# Fitting a nanobody to a charged and aromatic site

The target, a DNA breaking-rejoining protein from Acinetobacter rudis, presents a chemically mixed site: arginines on a helix, tyrosines on strands and in a loop, and loop stretches of small or aliphatic residues. Charged groups are costly to take out of water, whereas nonpolar ones favor burial, and a binder must accommodate both on one face.

Target sequence: MKKVFSTICIGIAMLSSNDICAKVIEKQISFNKGSTGSQLNDKLTGYDSIQYTLYAKADQLLSFNITSTNNLAKINIYSPGDRPGSAEALYRDSTSGDIILPKTGAYTIQIYQMRNSARRGGTVKYNLNLSVVDYD

Starting nanobody (VHH): EVQLVESGGGLVQPGGSLRLSCAASGRTSDIEGLGWFRQAPGQEREFVALIEWSDGSPDYSDSAKGRFTISRDNAKNTVYLQMNSLKPEDTGVYFCAAEGIEGPYTDYWGQGTQVTVSS

The predicted pose of the binder on its target:
Amino acid sequence: MKKVFSTICIGIAMLSSNDICAKVIEKQISFNKGSTGSQLNDKLTGYDSIQYTLYAKADQLLSFNITSTNNLAKINIYSPGDRPGSAEALYRDSTSGDIILPKTGAYTIQIYQMRNSARRGGTVKYNLNLSVVDYD
Amino acid sequence: EVQLVESGGGLVQPGGSLRLSCAASGRTSDIEGLGWFRQAPGQEREFVALIEWSDGSPDYSDSAKGRFTISRDNAKNTVYLQMNSLKPEDTGVYFCAAEGIEGPYTDYWGQGTQVTVSS
Repeated sequence: MKKVFSTICIGIAMLSSNDICAKVIEKQISFNKGSTGSQLNDKLTGYDSIQYTLYAKADQLLSFNITSTNNLAKINIYSPGDRPGSAEALYRDSTSGDIILPKTGAYTIQIYQMRNSARRGGTVKYNLNLSVVDYD
Repeated sequence: EVQLVESGGGLVQPGGSLRLSCAASGRTSDIEGLGWFRQAPGQEREFVALIEWSDGSPDYSDSAKGRFTISRDNAKNTVYLQMNSLKPEDTGVYFCAAEGIEGPYTDYWGQGTQVTVSS
């Protein structure tokens, strides 16, 4: 398993509780030098989501898999220049997949939990495995 | 952007009834579910009931089942919460909330309406 350094994004109200608004927690993924993958562990409560930014090149192979409490965590993936809610996703409502990346740039990987659990204030712990490799 | 306006709160005796309404306006095509949460003083906000926009299917919390009924007026983009057999523990601020088309989170909340159940 390869390690990655997660960067916590600034500007999201991470100090706020889940009183009124869902939080969007932004993080940046980078792989250790010489590494092609990362394992990320985190949790989500309620309607909160985590958005990872991952820089990758066109024609690389992205592979992903998430496991979570009662299989409640889901993944959306968006191309560079696209944002959640305003564009078509490369992957939607998924737990695993592979894709040959269409563009060079910053990809958004959004983690969230299923609505039934979110409504009830559920907490979901997850393990996300990512890899990006050159594809021949 | 979606705006939500609640009405119908008030003071009622135990065993009484109230009907809350929530009118949605703005980009209502972004709504995939509309419903109610409540918050008592010193407590966390909790789910009460929600209706799925596409097929009208309701979802109720355990505390709401059997006493509350959620319904929708499609022509007015409005949901109603009929609350019967009210108890003092139902006291709190009731917030309308919308689950948006963008999937995983609720971005739209009303300002709340007070419900007080007291003799």

Every structure and binding change described here is a computational prediction, not an experimental observation. Numbering runs sequentially along each chain, without an antibody scheme. In each round a script applies swaps to the baseline, the best design so far. Swapped residues always belong to the binder, and the residues they touch to the target.

## Round 1: E32S/G103Y

E32 in CDR1 forms a salt bridge with target R115, and the backbone of G103 in CDR3 hydrogen-bonds to the same arginine. Applied to this binder, E32S/G103Y is predicted to be highly detrimental to binding.

No reliable pose emerges. Either the lost charge or a bulky ring in place of glycine could be responsible, and the starting design remains the baseline.

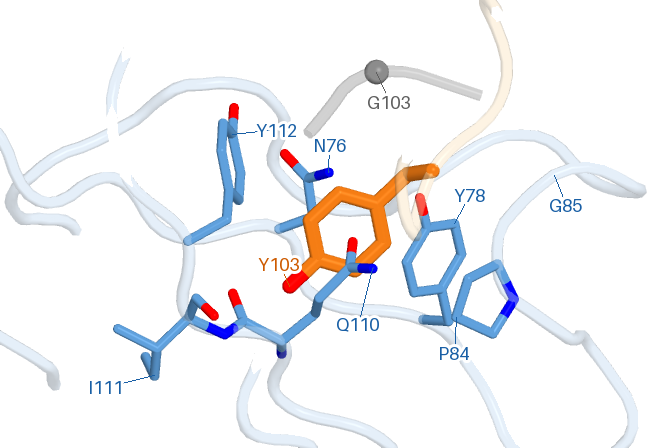
G103Y overlaid on the earlier pose near target Y78, P84, G85 and Y112, with the old side chain gray, the new one orange and target residues blue. Dashes in these pictures mark polar contacts in a single prediction; the text counts only contacts that most of the models share.

## Round 2: E99P/G103Y

E99 in CDR3 hydrogen-bonds to target Y47 and forms salt bridges with R115 and R119, while G103 offers its backbone to R115. With E99P/G103Y, the model suggests, the binder may well bind far less avidly.

The variant cannot be placed with confidence and is dropped. Proline removes an acid and restricts the backbone, but G103Y, shared with round 1, is also a suspect.

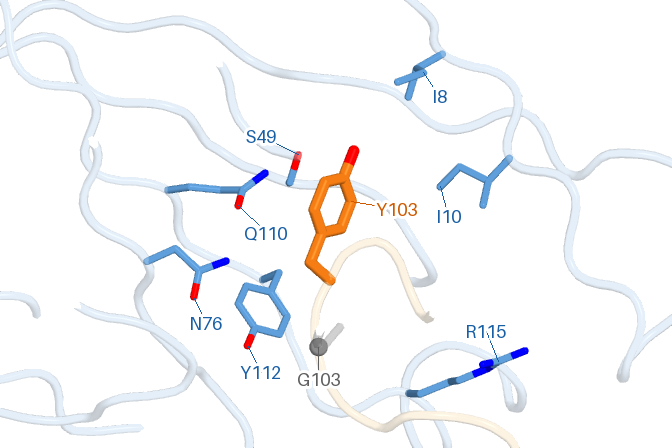
G103Y with target S49, N76, Q110, Y112 and R115.

## Round 3: E102Y/G103L

In CDR3, E102 rests against target G85, next to the backbone bond from G103 to R115. The computed verdict on E102Y/G103L: probably a better binder.

The pose shifts. Y102 spreads across target G85, S86 and A87, while L103 grazes P84, G85, Q110 and R115. Binder E32 gains packing against R115, and P104 against Q110. Broader coverage of the target loop may explain the gain, though neither swap is isolated. Both enter the baseline.

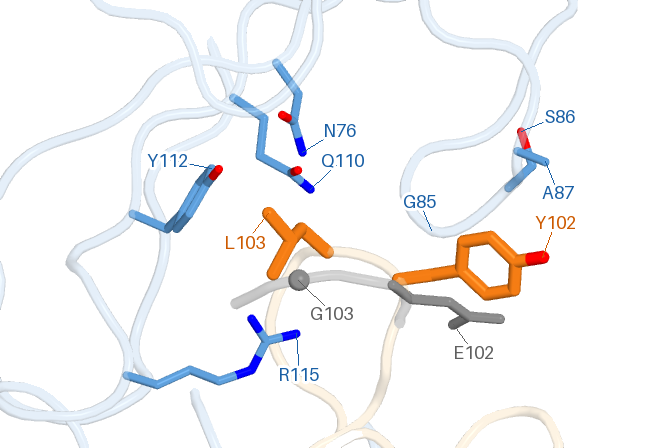
E102Y/G103L with target G85, S86, A87, Q110 and R115.

## Round 4: E99Q/Y108M

E99 engages target Y47, R115 and R119, and Y108, later in CDR3, lies against I10. The predicted binding of the E99Q/Y108M variant is weaker than that of the baseline.

Q99 still leans on R115 and hydrogen-bonds to R119, but the salt bridges and its Y47 contact vanish. M108 only brushes I10. Neutralizing an acid between arginines is a plausible cost, as is the looser packing, and neither swap is kept.

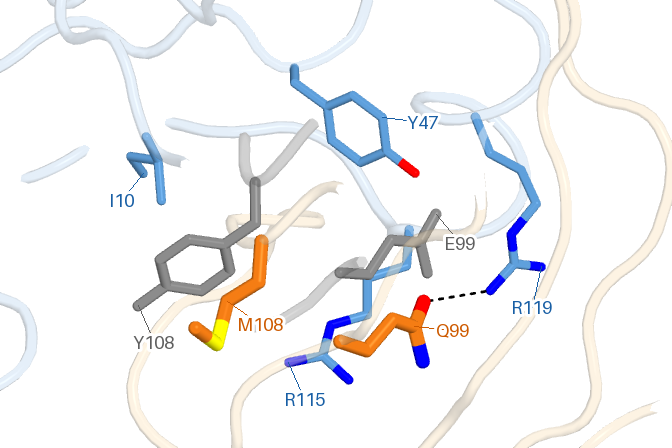
E99Q/Y108M with target I10, Y47, R115 and R119.

## Round 5: L50P/Y105F

L50 in CDR2 packs against target R119. Y105 in CDR3 nestles among Y47, Y112, M114, R115 and A118, hydrogen-bonding to the backbone of Q113 and R115. L50P/Y105F is predicted to harm binding severely.

In a shifted pose, P50 still meets R119, but F105 now lies against I8, I10, A22 and Y47. The binder's framework residue F37 loses Y47 and R119. Proline may distort its strand, or the missing hydroxyl may release the ring. The baseline stands.

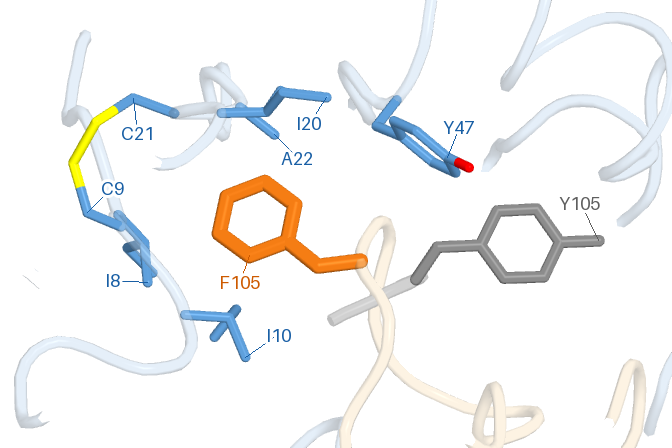
Y105F with target I8, I10, A22 and Y47.

## Round 6: L50N/D59R/E99R/Y105A

D59 in CDR2 forms salt bridges with target R119 and R120 and hydrogen-bonds to N116. L50 and E99 also meet R119, and Y105 sits against Y47, Y112 and their neighbors. With L50N/D59R/E99R/Y105A, the binder is expected to bind much less avidly.

The model finds no dependable pose, and the swaps are discarded. Arginines facing an arginine-rich helix probably repel it, although lost packing could also contribute.

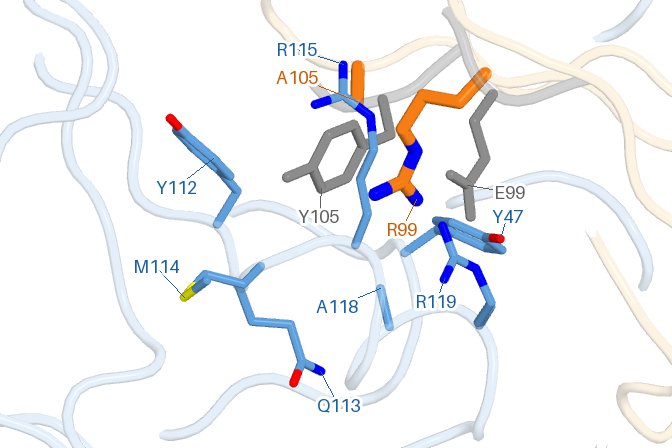
E99R/Y105A overlaid on the earlier pose, with target Y47, Y112, R115 and R119.

## Round 7: Y102E/L103P

Y102 covers target G85, S86 and A87, and L103 lightly touches P84, G85, Q110 and R115. The prediction for Y102E/L103P: probably a far worse binder.

No pose is trustworthy, and the baseline holds. Restoring glutamate presumably gives up the ring's packing, while proline may force an unsuitable turn on CDR3.

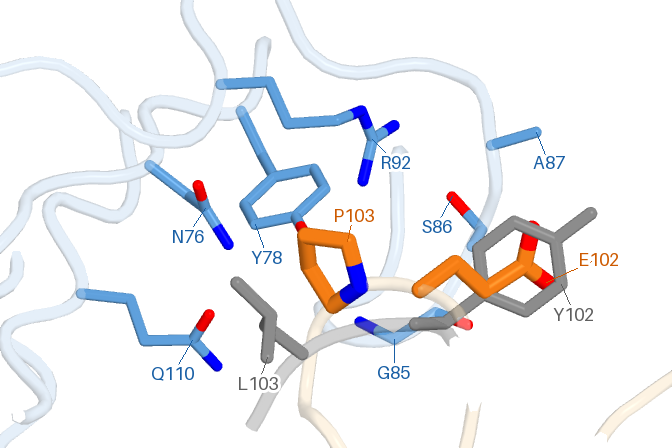
Y102E/L103P overlaid on the earlier pose, with target G85, S86, A87 and R92.

## Round 8: D107G

D107 in CDR3 touches target C21 and hydrogen-bonds to the backbone of A22. For the D107G variant, computed binding is on par with the baseline.

G107 has no lasting contact, and binder Y102 and P104 lose some packing. The aspartate's interactions therefore seem to bring little net benefit. The swap is not adopted.

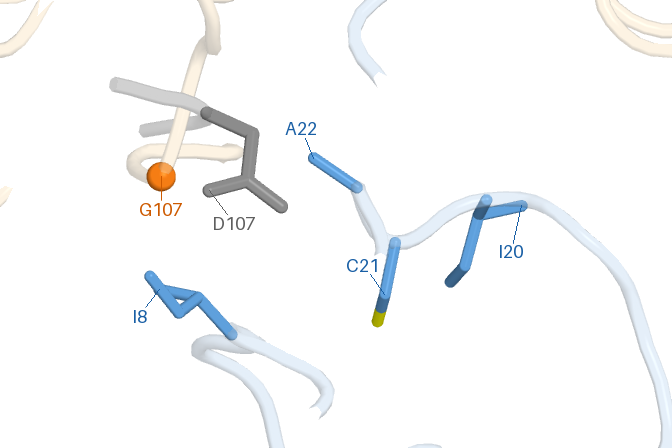
D107G with target I8, I20, C21 and A22.

## Round 9: Y102F/D107S

Y102 lies along target G85 to A87, and D107 meets C21 and A22. Applied to the baseline, Y102F/D107S is predicted to be neutral for binding.

F102 retains only G85, and S107 skims I10 and Y47. Unless the swaps offset each other, neither the hydroxyl nor the acid appears essential. The baseline is unchanged.

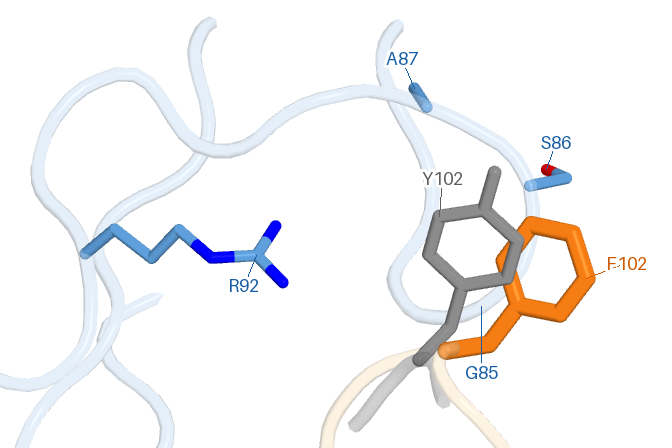
Y102F with target G85, S86, A87 and R92.

## Round 10: E99S

E99 links target R115 and R119 through salt bridges and hydrogen-bonds to Y47. With E99S alone, the modelled binder may well hold the target far less avidly.

The variant has no credible pose and is set aside. This loss traces to position 99 itself: serine, short and uncharged, probably can neither reach these partners nor balance the arginines.

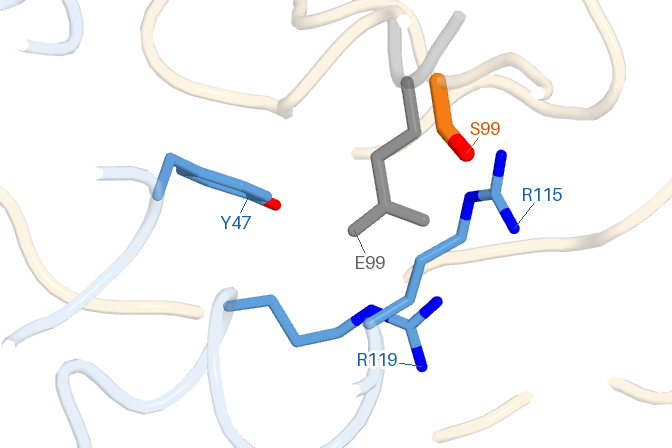
E99S overlaid on the earlier pose, with target Y47, R115 and R119.

## Round 11: Y105F

Y105 hydrogen-bonds to the target backbone at Q113 and R115, amid extensive packing. The computed reading of Y105F alone: probably a neutral change.

F105 keeps only Y47, so the tyrosine's hydrogen bonds appear dispensable. This points to L50P, alone or in combination, as the likely trouble in round 5. The baseline retains tyrosine.

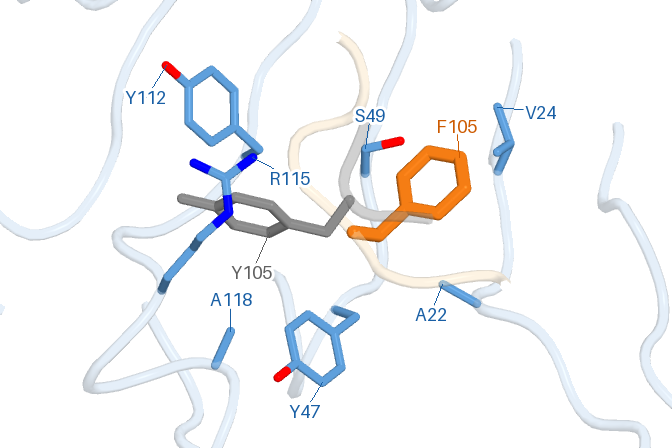
Y105F with target Y47, Y112, R115 and A118.

## Round 12: G100P/I101V

In CDR3, the backbone of G100 hydrogen-bonds to target R115, which I101 scarcely reaches. The G100P/I101V variant has predicted binding about level with the baseline.

P100 preserves the bond, V101 stays marginal, and binder L103 gains a backbone bond to R115. A main-chain contact can plausibly survive a change of side chain. Neither swap is carried forward.

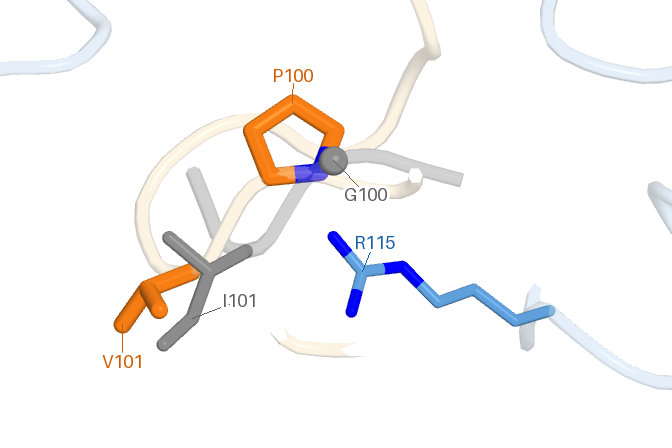
G100P/I101V with target R115.

## Round 13: E32Y/P58T/G100D/T106V

E32 packs against target R115 and G100 bonds to it through the backbone, while P58 in CDR2 and T106 in CDR3 have no stable partner. Together, E32Y/P58T/G100D/T106V is predicted to benefit binding.

Y32 and D100 preserve those R115 contacts, T58 remains unengaged, and V106 settles against Y47. Binder I101 gains a backbone bond to R115, and Y105 reaches target V24. Added nonpolar packing and an acid near the arginine may both help, but credit cannot be divided. All four swaps join the baseline.

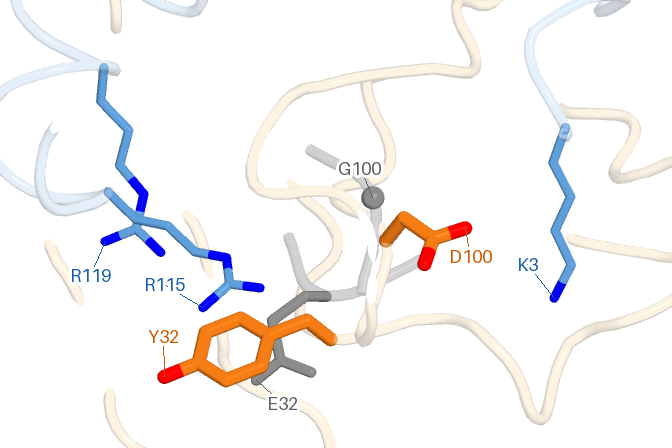
E32Y/G100D with target K3, R115 and R119.

## Round 14: L50Q

L50 rests against target R119. With L50Q, the binder is expected to bind far less avidly.

No convincing pose is found, and leucine stays. Arginine has a hydrocarbon stem beneath its charged tip, and leucine probably supports it in a way that neither polar glutamine nor compact, rigid proline can.

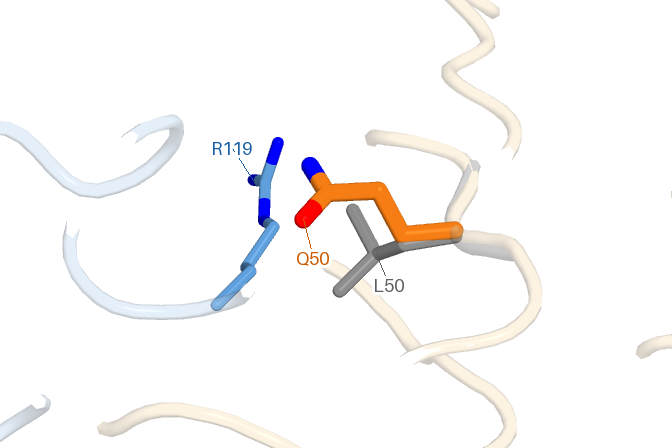
L50Q overlaid on the earlier pose, with target R119.

## Round 15: L50E/E52W/P104A/D107M

L50 packs against target R119, which E52 in CDR2 only grazes in this baseline. P104 in CDR3 meets Q110 and Y112, and D107 now lacks a steady partner. The forecast for L50E/E52W/P104A/D107M: probably a much worse binder.

The pose is uncertain and the variant is dropped. Given round 14, losing leucine could suffice, even with an acid offered to the arginine, but the other swaps may share the blame.

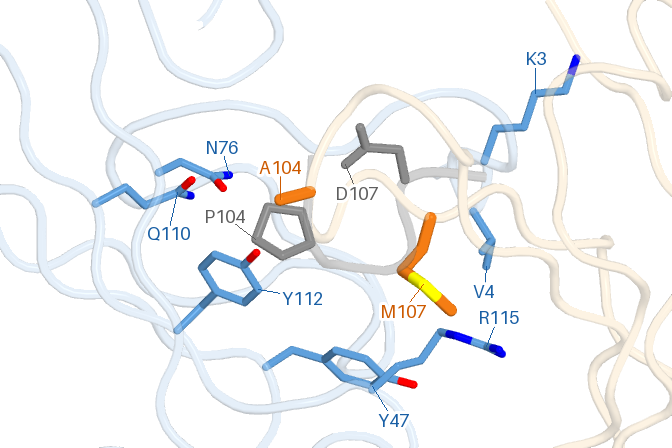
P104A/D107M with target Y47, Q110, Y112 and R115.

## Round 16: D107V

D107 makes no persistent contact in the baseline. The D107V variant's computed binding is stronger than the baseline's.

V107 packs against target Y47. Binder P104 trades Q110 for R115 and Y105 gains S49 and Q110, while Y102 loses G85 and E99 its salt bridge to R115. Valine plausibly offers the target's ring a nonpolar surface that glycine and serine, tried on an earlier baseline, lack. The swap is kept.

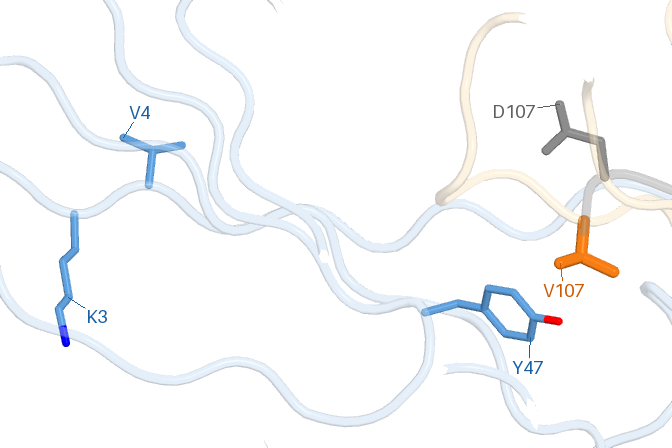
D107V with target K3, V4 and Y47.

## Round 17: E52Q/E99L/Y105L/V106T

E52 and E99 now both form salt bridges with target R119. Y105 lies against S49, Q110 and Y112, and V106 against I10. Applied here, E52Q/E99L/Y105L/V106T is predicted to be strongly detrimental to binding.

No reliable pose remains, and the swaps are rejected. Removing acids around R119 is a likely cause, consistent with E99S, though no swap is isolated here.

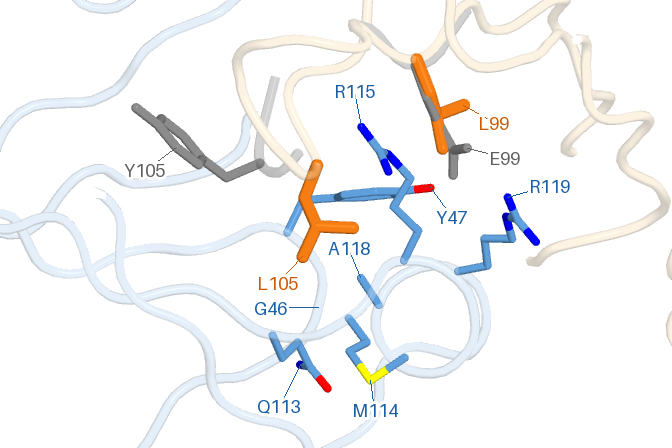
E99L/Y105L overlaid on the earlier pose, with target Y47, M114, R115 and R119.

## The resulting design

The best design is that of round 16, which carries E32Y/P58T/G100D/E102Y/G103L/T106V/D107V. It is predicted to bind far better than the start, with a confidently modelled interface.

Final sequence: EVQLVESGGGLVQPGGSLRLSCAASGRTSDIYGLGWFRQAPGQEREFVALIEWSDGSTDYSDSAKGRFTISRDNAKNTVYLQMNSLKPEDTGVYFCAAEDIYLPYVVYWGQGTQVTVSS

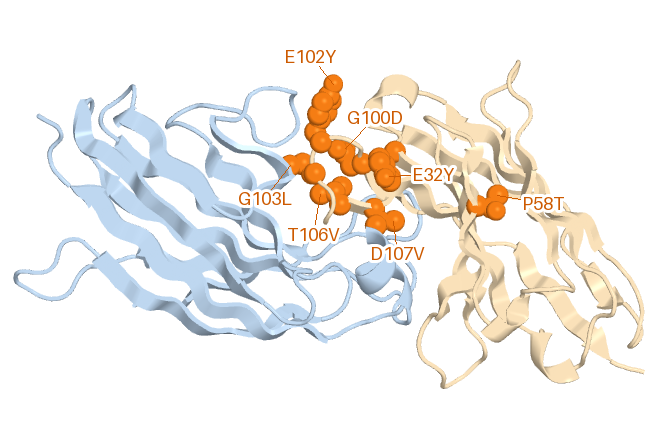
The final complex, with the target pale blue, the binder pale orange and side chains that differ from the start as orange spheres.

## What this target wants

At the target's helix, the predictions favor acids backed by nonpolar packing. Binder E52, D59 and E99 pair with target R119, and D59 also with R120, while binder F37, F47 and L50 pack around R119. Single swaps make the clearest case for glutamate at 99 and leucine at 50; the other two acids are changed only in combinations. Target R115 is held by the binder's backbone at 100 and 101 and by packing from Y32, E99 and P104.

Along the rest of CDR3, the predictions favor aromatic and aliphatic side chains: a ring at 102 with leucine at 103 against the target's P84 to A87 loop, and valine at 107 against target Y47. Position 105 accepts tyrosine or phenylalanine.

They disfavor shortening or neutralizing E99 and placing proline or a polar residue at 50. Tyrosine or proline at 103 and positive charge facing the helix also look best avoided, although that evidence comes only from combined swaps.